# Fitting a nanobody to the loops of a ferredoxin

How can a protein grip a surface made largely of loops, where charged side chains and exposed backbone mingle with small nonpolar patches? This site on a bacterial 2Fe-2S ferredoxin poses that problem. All structures and effects on binding here are computed rather than measured, and reflect how a structure prediction model rates the interface.

Target: MGQEDEAVWTRVCRADEVPANGMKAFAVGGTSVLIVHTGAEFVAFQAMCPHEAIPLEQGIHDGCLLTCLEHTWQFDLKTGAPVGEAEEGLTGYRLREEGGAIYVALE

Starting nanobody: QVQLVESGGGLVQPGGSLRLSCAASGIDLSYYRVGWYRQAPGKQRELVARSASRRNTNYADSVKGRFTISRDNDKSTVYLQMNSLKPEDTAVYYCNIKPYRVYPDETPESWGQGTQVTVSS

Predicted starting complex, target first:
Amino acid sequence: MGQEDEAVWTRVCRADEVPANGMKAFAVGGTSVLIVHTGAEFVAFQAMCPHEAIPLEQGIHDGCLLTCLEHTWQFDLKTGAPVGEAEEGLTGYRLREEGGAIYVALE
Amino acid sequence: QVQLVESGGGLVQPGGSLRLSCAASGIDLSYYRVGWYRQAPGKQRELVARSASRRNTNYADSVKGRFTISRDNDKSTVYLQMNSLKPEDTAVYYCNIKPYRVYPDETPESWGQGTQVTVSS
């Protein structure tokens, strides 16, 4: 029972492709998804900065805040919310880890 | 589970105004994108207004300059101020919220039940 939603789970990568405190973008289902390992968990977000088309994987994070390389917009990794001067948050995707692989629901 | 309660709909003359409210009790709206959608009989639901953050709003062309989305995070409430109403604005209006980060066991969007707006002479 437990199949009540119509989400499609798409495999993104092996969990070990994103080491603790790292992040990496992957092409998935016609889009790009950023997988972040906060040190405590994996989380999935849009791969491009919402301010300008800058790959977020080129930025930095400290497990709590992700900072875009260019205009230093910041985002809270626990909530996706914009921080400081950022005027847009990060779109997140539902994420599931199963059998050593990471899956996301793109819709 | 998030519950959204719309209010403020009703019957109004062309050129009149209405203010819709959407109560999202117990929700910190700073973690959400919020929006208003509408659906007229026999038509698809369409975006009316969206607030990606308190400082970032977007509107359908048909309502620009007449409608204003806003939010009061202290009251966990989203508003739609509708001015210069036209018969074409007649529809059921739905409040929508979508968290930036979505957890795997949660629905990624929440919708209200809708409130009817009728613009008629």
């Amino acid at each position: 029972m437990g199949q009540e939603d119509e989400a499609v789970w798409t495999r993104v990568c092996r969990a070990d492709e994103v080491p603790a405190n790292g992040m990496k973008a992957f092409a998935v289902g016609g889009t790009s998804v950023l997988i972040v390992h906060t040190g405590a968990e994996f989380v999935a977000f849009q791969a491009m900065c919402p301010h300008e088309a800058i790959p977020l994987e080129q930025g930095i994070h400290d497990g709590c805040l992700l900072t875009c390389l260019e205009h230093t917009w910041q985002f809270d990794l626990k909530t996706g919310a914009p921080v400081g001067e950022a005027e847009e948050g990060l779109t997140g995707y539902r994420l599931r880890e199963e059998g050593g692989a990471i899956y996301v629901a793109l819709e | 589970q998030v519950q959204l309660v719309e209010s403020g709909g009703g019957l109004v003359q062309p050129g009149g105004s209405l203010r819709l409210s959407c109560a999202a009790s117990g929700i910190d709206l700073s973690y959400y994108r919020v929006g208003w959608y509408r659906q007229a009989p026999g038509k698809q639901r369409e975006l009316v207004a969206r607030s990606a953050s308190r400082r970032n709003t977007n509107y359908a062309d048909s309502v620009k300059g007449r409608f204003t989305i806003s939010r009061d995070n202290d009251k966990s409430t989203v508003y739609l101020q509708m001015n210069s109403l036209k018969p074409e604005d007649t529809a059921v209006y739905y409040c929508n919220i979508k968290p930036y980060r979505v957890y795997p066991d949660e629905t990624p969007e929440s919708w209200g039940q809708g409130t009817q707006v009728t613009v008629s002479s």

Numbering is sequential along each chain, with no antibody scheme. At the start, the nanobody's CDR1 and CDR2 loops meet the target between T79 and T91, while CDR3 reaches toward target F45, K78 and R94. Every mutation is in the binder and is made on the parent sequence, the best design so far.

## The acidic loop and its flanks

Problem: What does S30I/Y100D do? Binder S30 grazes target A81, while binder Y100 lies against target G80, A81, P82 and G89 and shares a backbone hydrogen bond with G92.

Solution: It is predicted to weaken binding greatly, and no reliable complex emerges. Trading a broad ring for a carboxylate near an acidic loop probably hurts, though S30I may contribute.

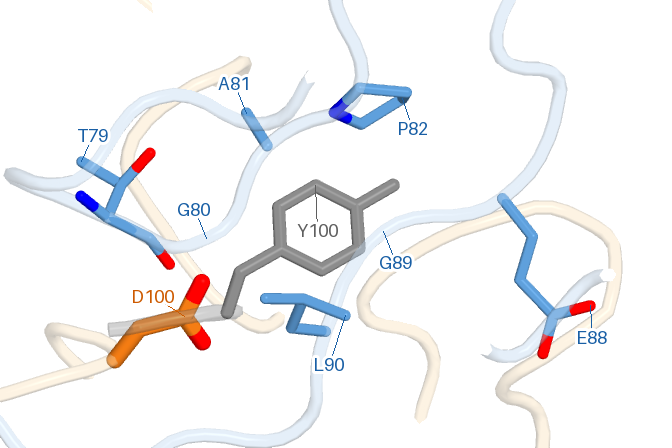
Y100D beside target T79–P82 and E88–L90, with the old side chain gray, the new one orange and target residues blue. Dashes in these pictures mark polar contacts in a single prediction; a bond that most other predictions lack is treated as absent in the text.

Problem: How does R33K/R55G fare? Binder R33 forms a salt bridge with target E88 and hydrogen bonds with T91 and the G89 backbone. Binder R55 rests on target E87 and bonds to the backbone of G84 and A86.

Solution: Predicted affinity decreases sharply, leaving the binder's placement uncertain. Lysine may lack arginine's ability to bond in several directions, and glycine removes a side chain altogether.

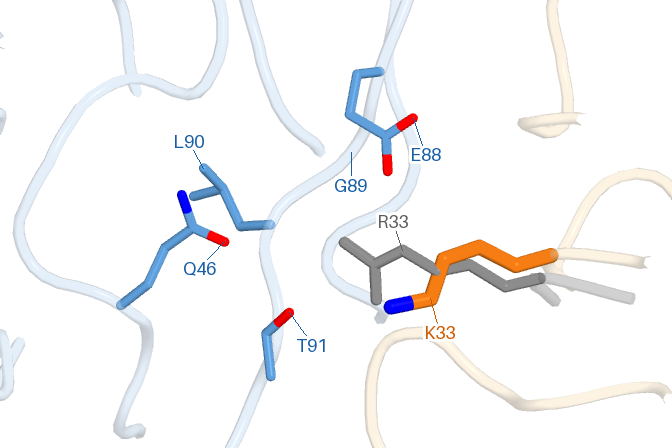
R33K beside target Q46 and E88–T91.

Problem: What follows from R33T/N56T? Binder R33 holds target E88, G89 and T91, and binder N56 also hydrogen-bonds to E88.

Solution: A large predicted loss follows, with no dependable pose. The short threonines may leave target E88 without either partner.

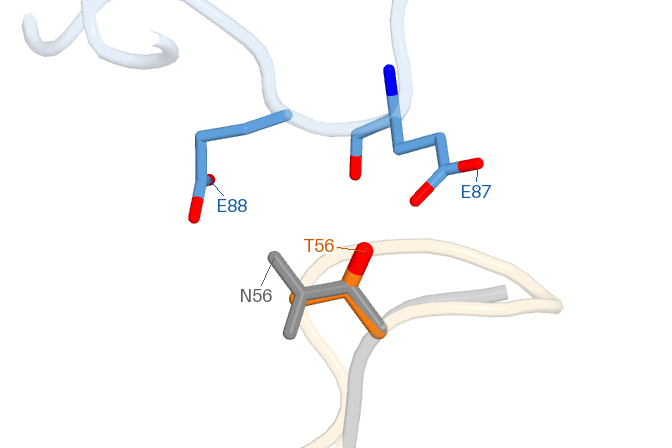
N56T near target E87 and E88, overlaid on the parent's pose.

Problem: What about R33K/V102I? Binder R33 pairs with target E88, while binder V102 leans on target R94.

Solution: The predicted effect is strongly negative, and the complex is unresolved. Both mutations look conservative, but the recurrence of R33K casts suspicion on the lysine without isolating it.

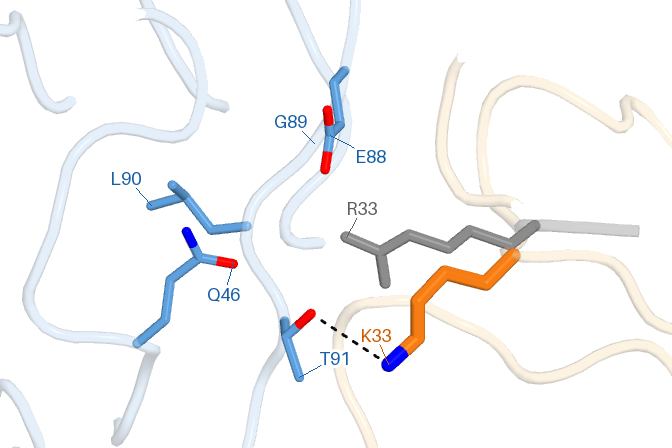
R33K with target Q46, E88, G89, L90 and T91.

Problem: Where does R55K/V102P lead? Binder R55 contacts target G84, A86 and E87, and binder V102 touches target R94.

Solution: It is predicted to strengthen binding and becomes the parent sequence. Binder K55 keeps the G84 bond and E87 contact, while P102 spreads across target G92, Y93 and R94. Binder N56 trades its bond to target E88 for packing against E87. Binder R101 gains target G92 but loses a salt bridge to E41 and a bond to the L77 backbone. Proline's wider contact and rigidity may explain the gain, although the two mutations arrive together.

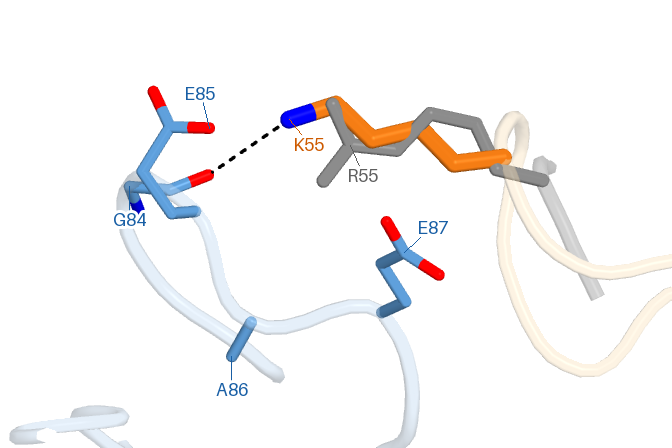
R55K beside target G84–E87.

Problem: What does A52D/P102V do to this parent? Binder A52 just brushes target E87 and E88, and binder P102 covers target G92–R94.

Solution: It is predicted to impair binding severely, with no trustworthy arrangement. The two glutamates may repel aspartate, compounding the removal of proline.

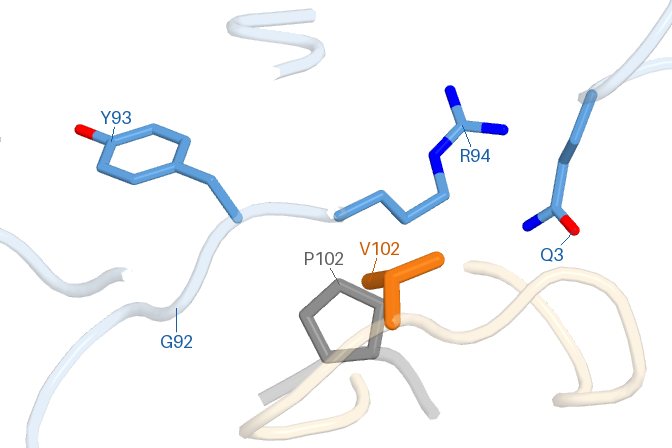
P102V beside target Q3 and G92–R94.

Problem: How does R33P/S53D compare? Binder R33 bonds to target E88, G89 and T91. Binder S53 touches target E87 and hydrogen-bonds to its backbone.

Solution: Predicted affinity decreases steeply, and the binder cannot be placed reliably. Proline cannot donate arginine's hydrogen bonds, and aspartate probably brings unfavorable charge to the acidic loop.

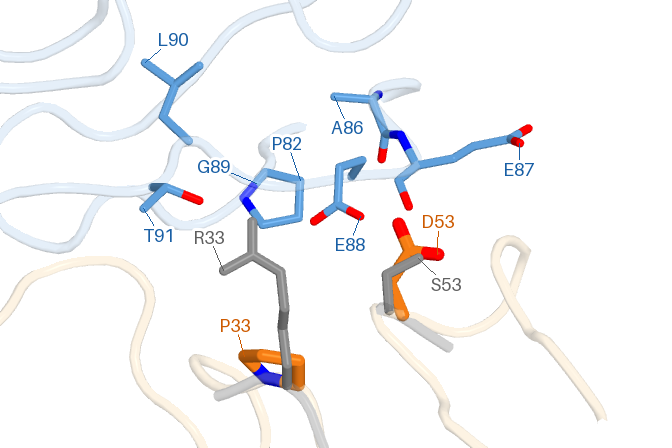
R33P/S53D near target P82 and A86–T91, overlaid on the parent's pose.

## CDR3 and the neighboring positions

Problem: What happens with V34A/Y103R? In the parent sequence, neither binder residue keeps a steady contact with the target.

Solution: The predicted effect is positive, and this design becomes the parent sequence. Binder A34 still makes no steady contact, R103 lies against target K78 despite their like charges, and binder S53 loses its packing against target E87. These contacts do not readily explain the gain.

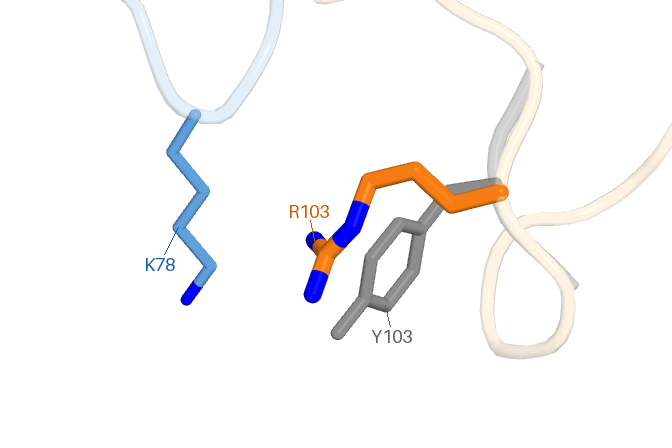
Y103R beside target K78.

Problem: What comes of R101E/R103Q? Binder R101 packs against target V43, F45, T79 and G92 and bonds to the backbone of K78 and T79. Binder R103 touches target K78.

Solution: The result is a large predicted loss. Binder E101 retains only target F45 and T79, and Q103 scarcely reaches K78. Lost packing and the reversed charge at 101 may outweigh any relief from repulsion at 103.

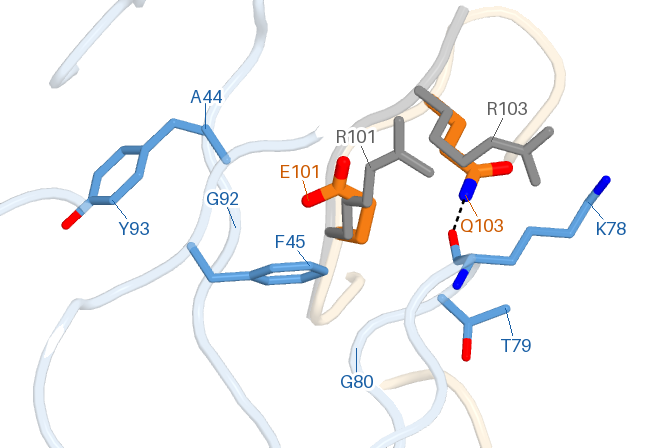
R101E/R103Q near target F45, K78, T79 and G92.

Problem: How does A52V/P102V fare? Binder A52 grazes target E88, and binder P102 spans target G92–R94.

Solution: It is predicted to weaken binding greatly. Binder V52 meets target E88, and V102 touches R94 and forms backbone hydrogen bonds with G92 and R94, but binder R103 leaves target K78. The added bonds apparently do not make up for the lost packing and rigidity.

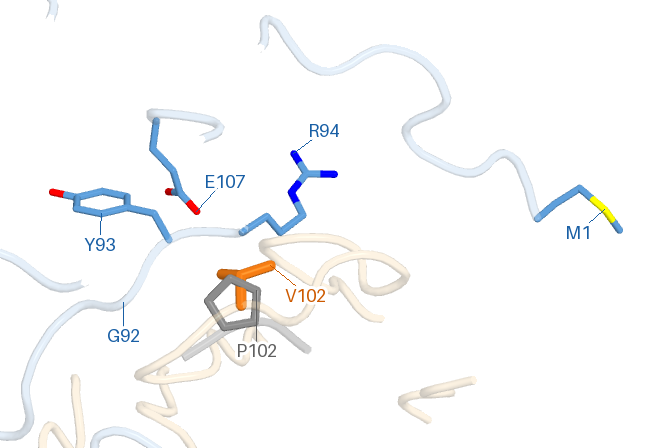
P102V near target M1, G92–R94 and E107.

Problem: And A52L/P104L? Binder A52 lightly touches target E88, while binder P104 has no steady partner.

Solution: Predicted affinity is essentially unchanged, so the parent sequence stays. Binder L52 reaches target E88 and L104 reaches target W9. Meanwhile binder N56 and P102 lose packing against target E87 and G92, respectively, and binder R103's charge moves away from target K78. The changes may simply cancel.

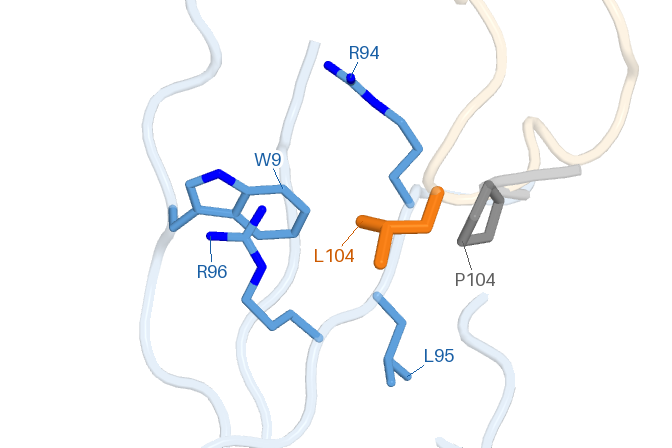
P104L near target W9 and R94–R96, with the parent overlaid on the new pose.

Problem: What does R101N/P102Y do? Binder R101 contacts target V43, F45, K78, T79 and G92, and binder P102 lies along target G92–R94.

Solution: The pair is predicted to impair binding greatly. Binder N101 loses target V43 and Y102 keeps only R94, although binder R103 exchanges its like-charge approach to target K78 for a salt bridge with E41. Arginine's reach and proline's fit may matter more than that bridge.

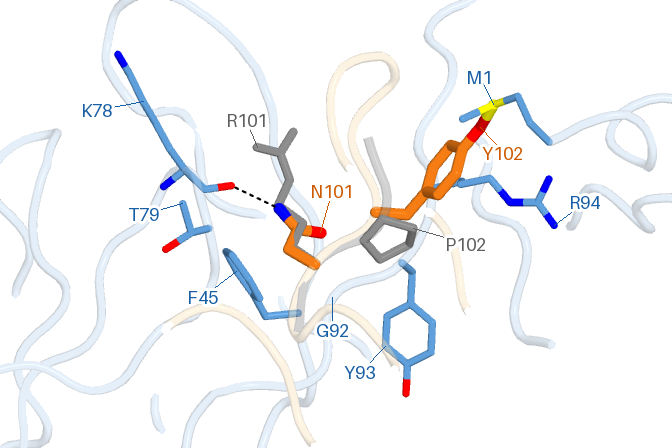
R101N/P102Y near target F45, K78, T79 and G92–R94.

## Across the site, from CDR2 to CDR3

Problem: What follows from K55Y/N56F? In the present parent, both binder residues rest on target E87, and N56 hydrogen-bonds to its backbone.

Solution: The predicted effect is strongly negative. Both rings touch target E87, and F56 also meets E88, but the hydrogen bond disappears. Covering carboxylates while removing a positive charge and a polar partner is probably costly.

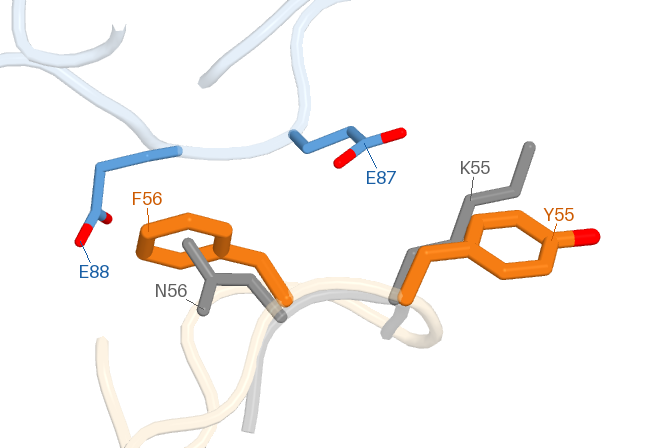
K55Y/N56F beside target E87 and E88.

Problem: How does R33S/P102W compare? Binder R33 bonds to target E88, G89 and T91, while binder P102 sits against target G92–R94.

Solution: Predicted affinity decreases greatly, with no credible pose. Serine is probably too short to replace arginine's bonds, and tryptophan may crowd the space that proline fills.

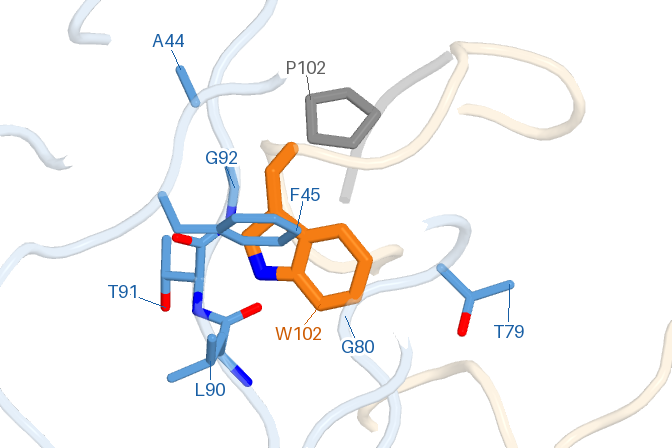
P102W near target F45, T79 and L90–G92, overlaid on the parent's pose.

Problem: What happens when P102V/R103Y restores two starting residues? Binder P102 touches target G92–R94, and binder R103 touches target K78.

Solution: This brings a predicted loss. Binder V102 packs only against target R94, and Y103 bonds to the K78 backbone. Binder R101 regains target E41 and L77 but loses G92. Packing around target G92 may be worth more than the recovered polar contacts.

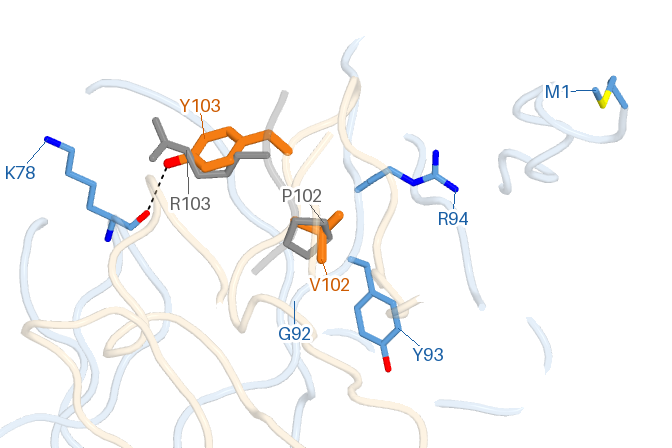
P102V/R103Y near target M1, K78 and G92–R94.

Problem: What does R33H/Y100I do? Binder R33 engages target E88, G89 and T91, and binder Y100 covers target G80–P82 and G89.

Solution: It is predicted to weaken binding severely, leaving no reliable complex. Histidine is shorter than arginine and mostly neutral, and isoleucine lacks tyrosine's flat face, so either could be responsible.

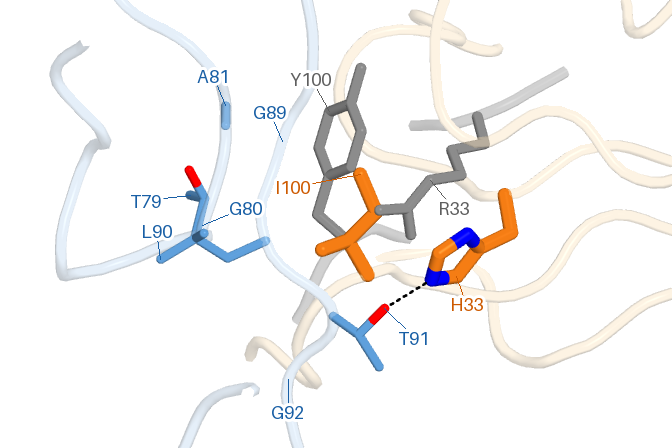
R33H/Y100I near target T79–A81 and G89–G92.

## The whole interface

The best design carries V34A/R55K/V102P/Y103R. It is predicted to bind far better than the start, with moderate confidence in the modelled interface.

Final nanobody: QVQLVESGGGLVQPGGSLRLSCAASGIDLSYYRAGWYRQAPGKQRELVARSASRKNTNYADSVKGRFTISRDNDKSTVYLQMNSLKPEDTAVYYCNIKPYRPRPDETPESWGQGTQVTVSS

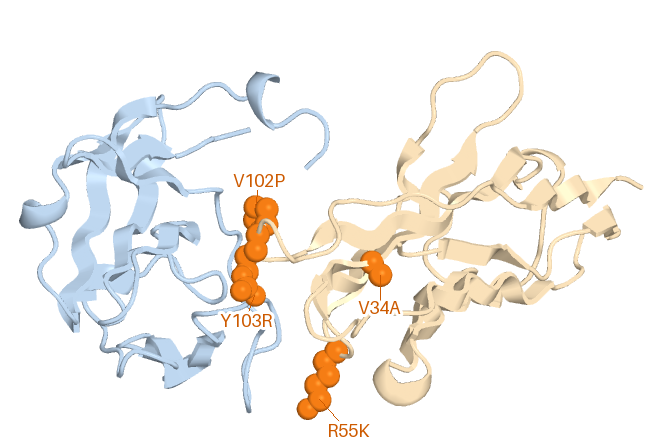
The final complex, with the target pale blue, the binder pale orange and side chains that differ from the start as orange spheres.

The predictions favor a binder built around R33, Y100, R101 and P102, although paired mutations leave each residue's share uncertain. Arginine at 33 supplies charge and hydrogen bonds to target E88, G89 and T91. Tyrosine at 100 offers a flat ring to target G80–P82, arginine at 101 reaches target V43 and F45, and compact proline at 102 fits target G92–R94.

Near target E87, the predictions favor polar or positive side chains, as in binder S53, K55 and N56. Binder A34 and R103 are favored together for unclear reasons, and paired leucines at 52 and 104 are tolerated. The predictions argue against replacing R33, adding acidic residues at the interface, and placing aromatic rings at 55, 56 or 102.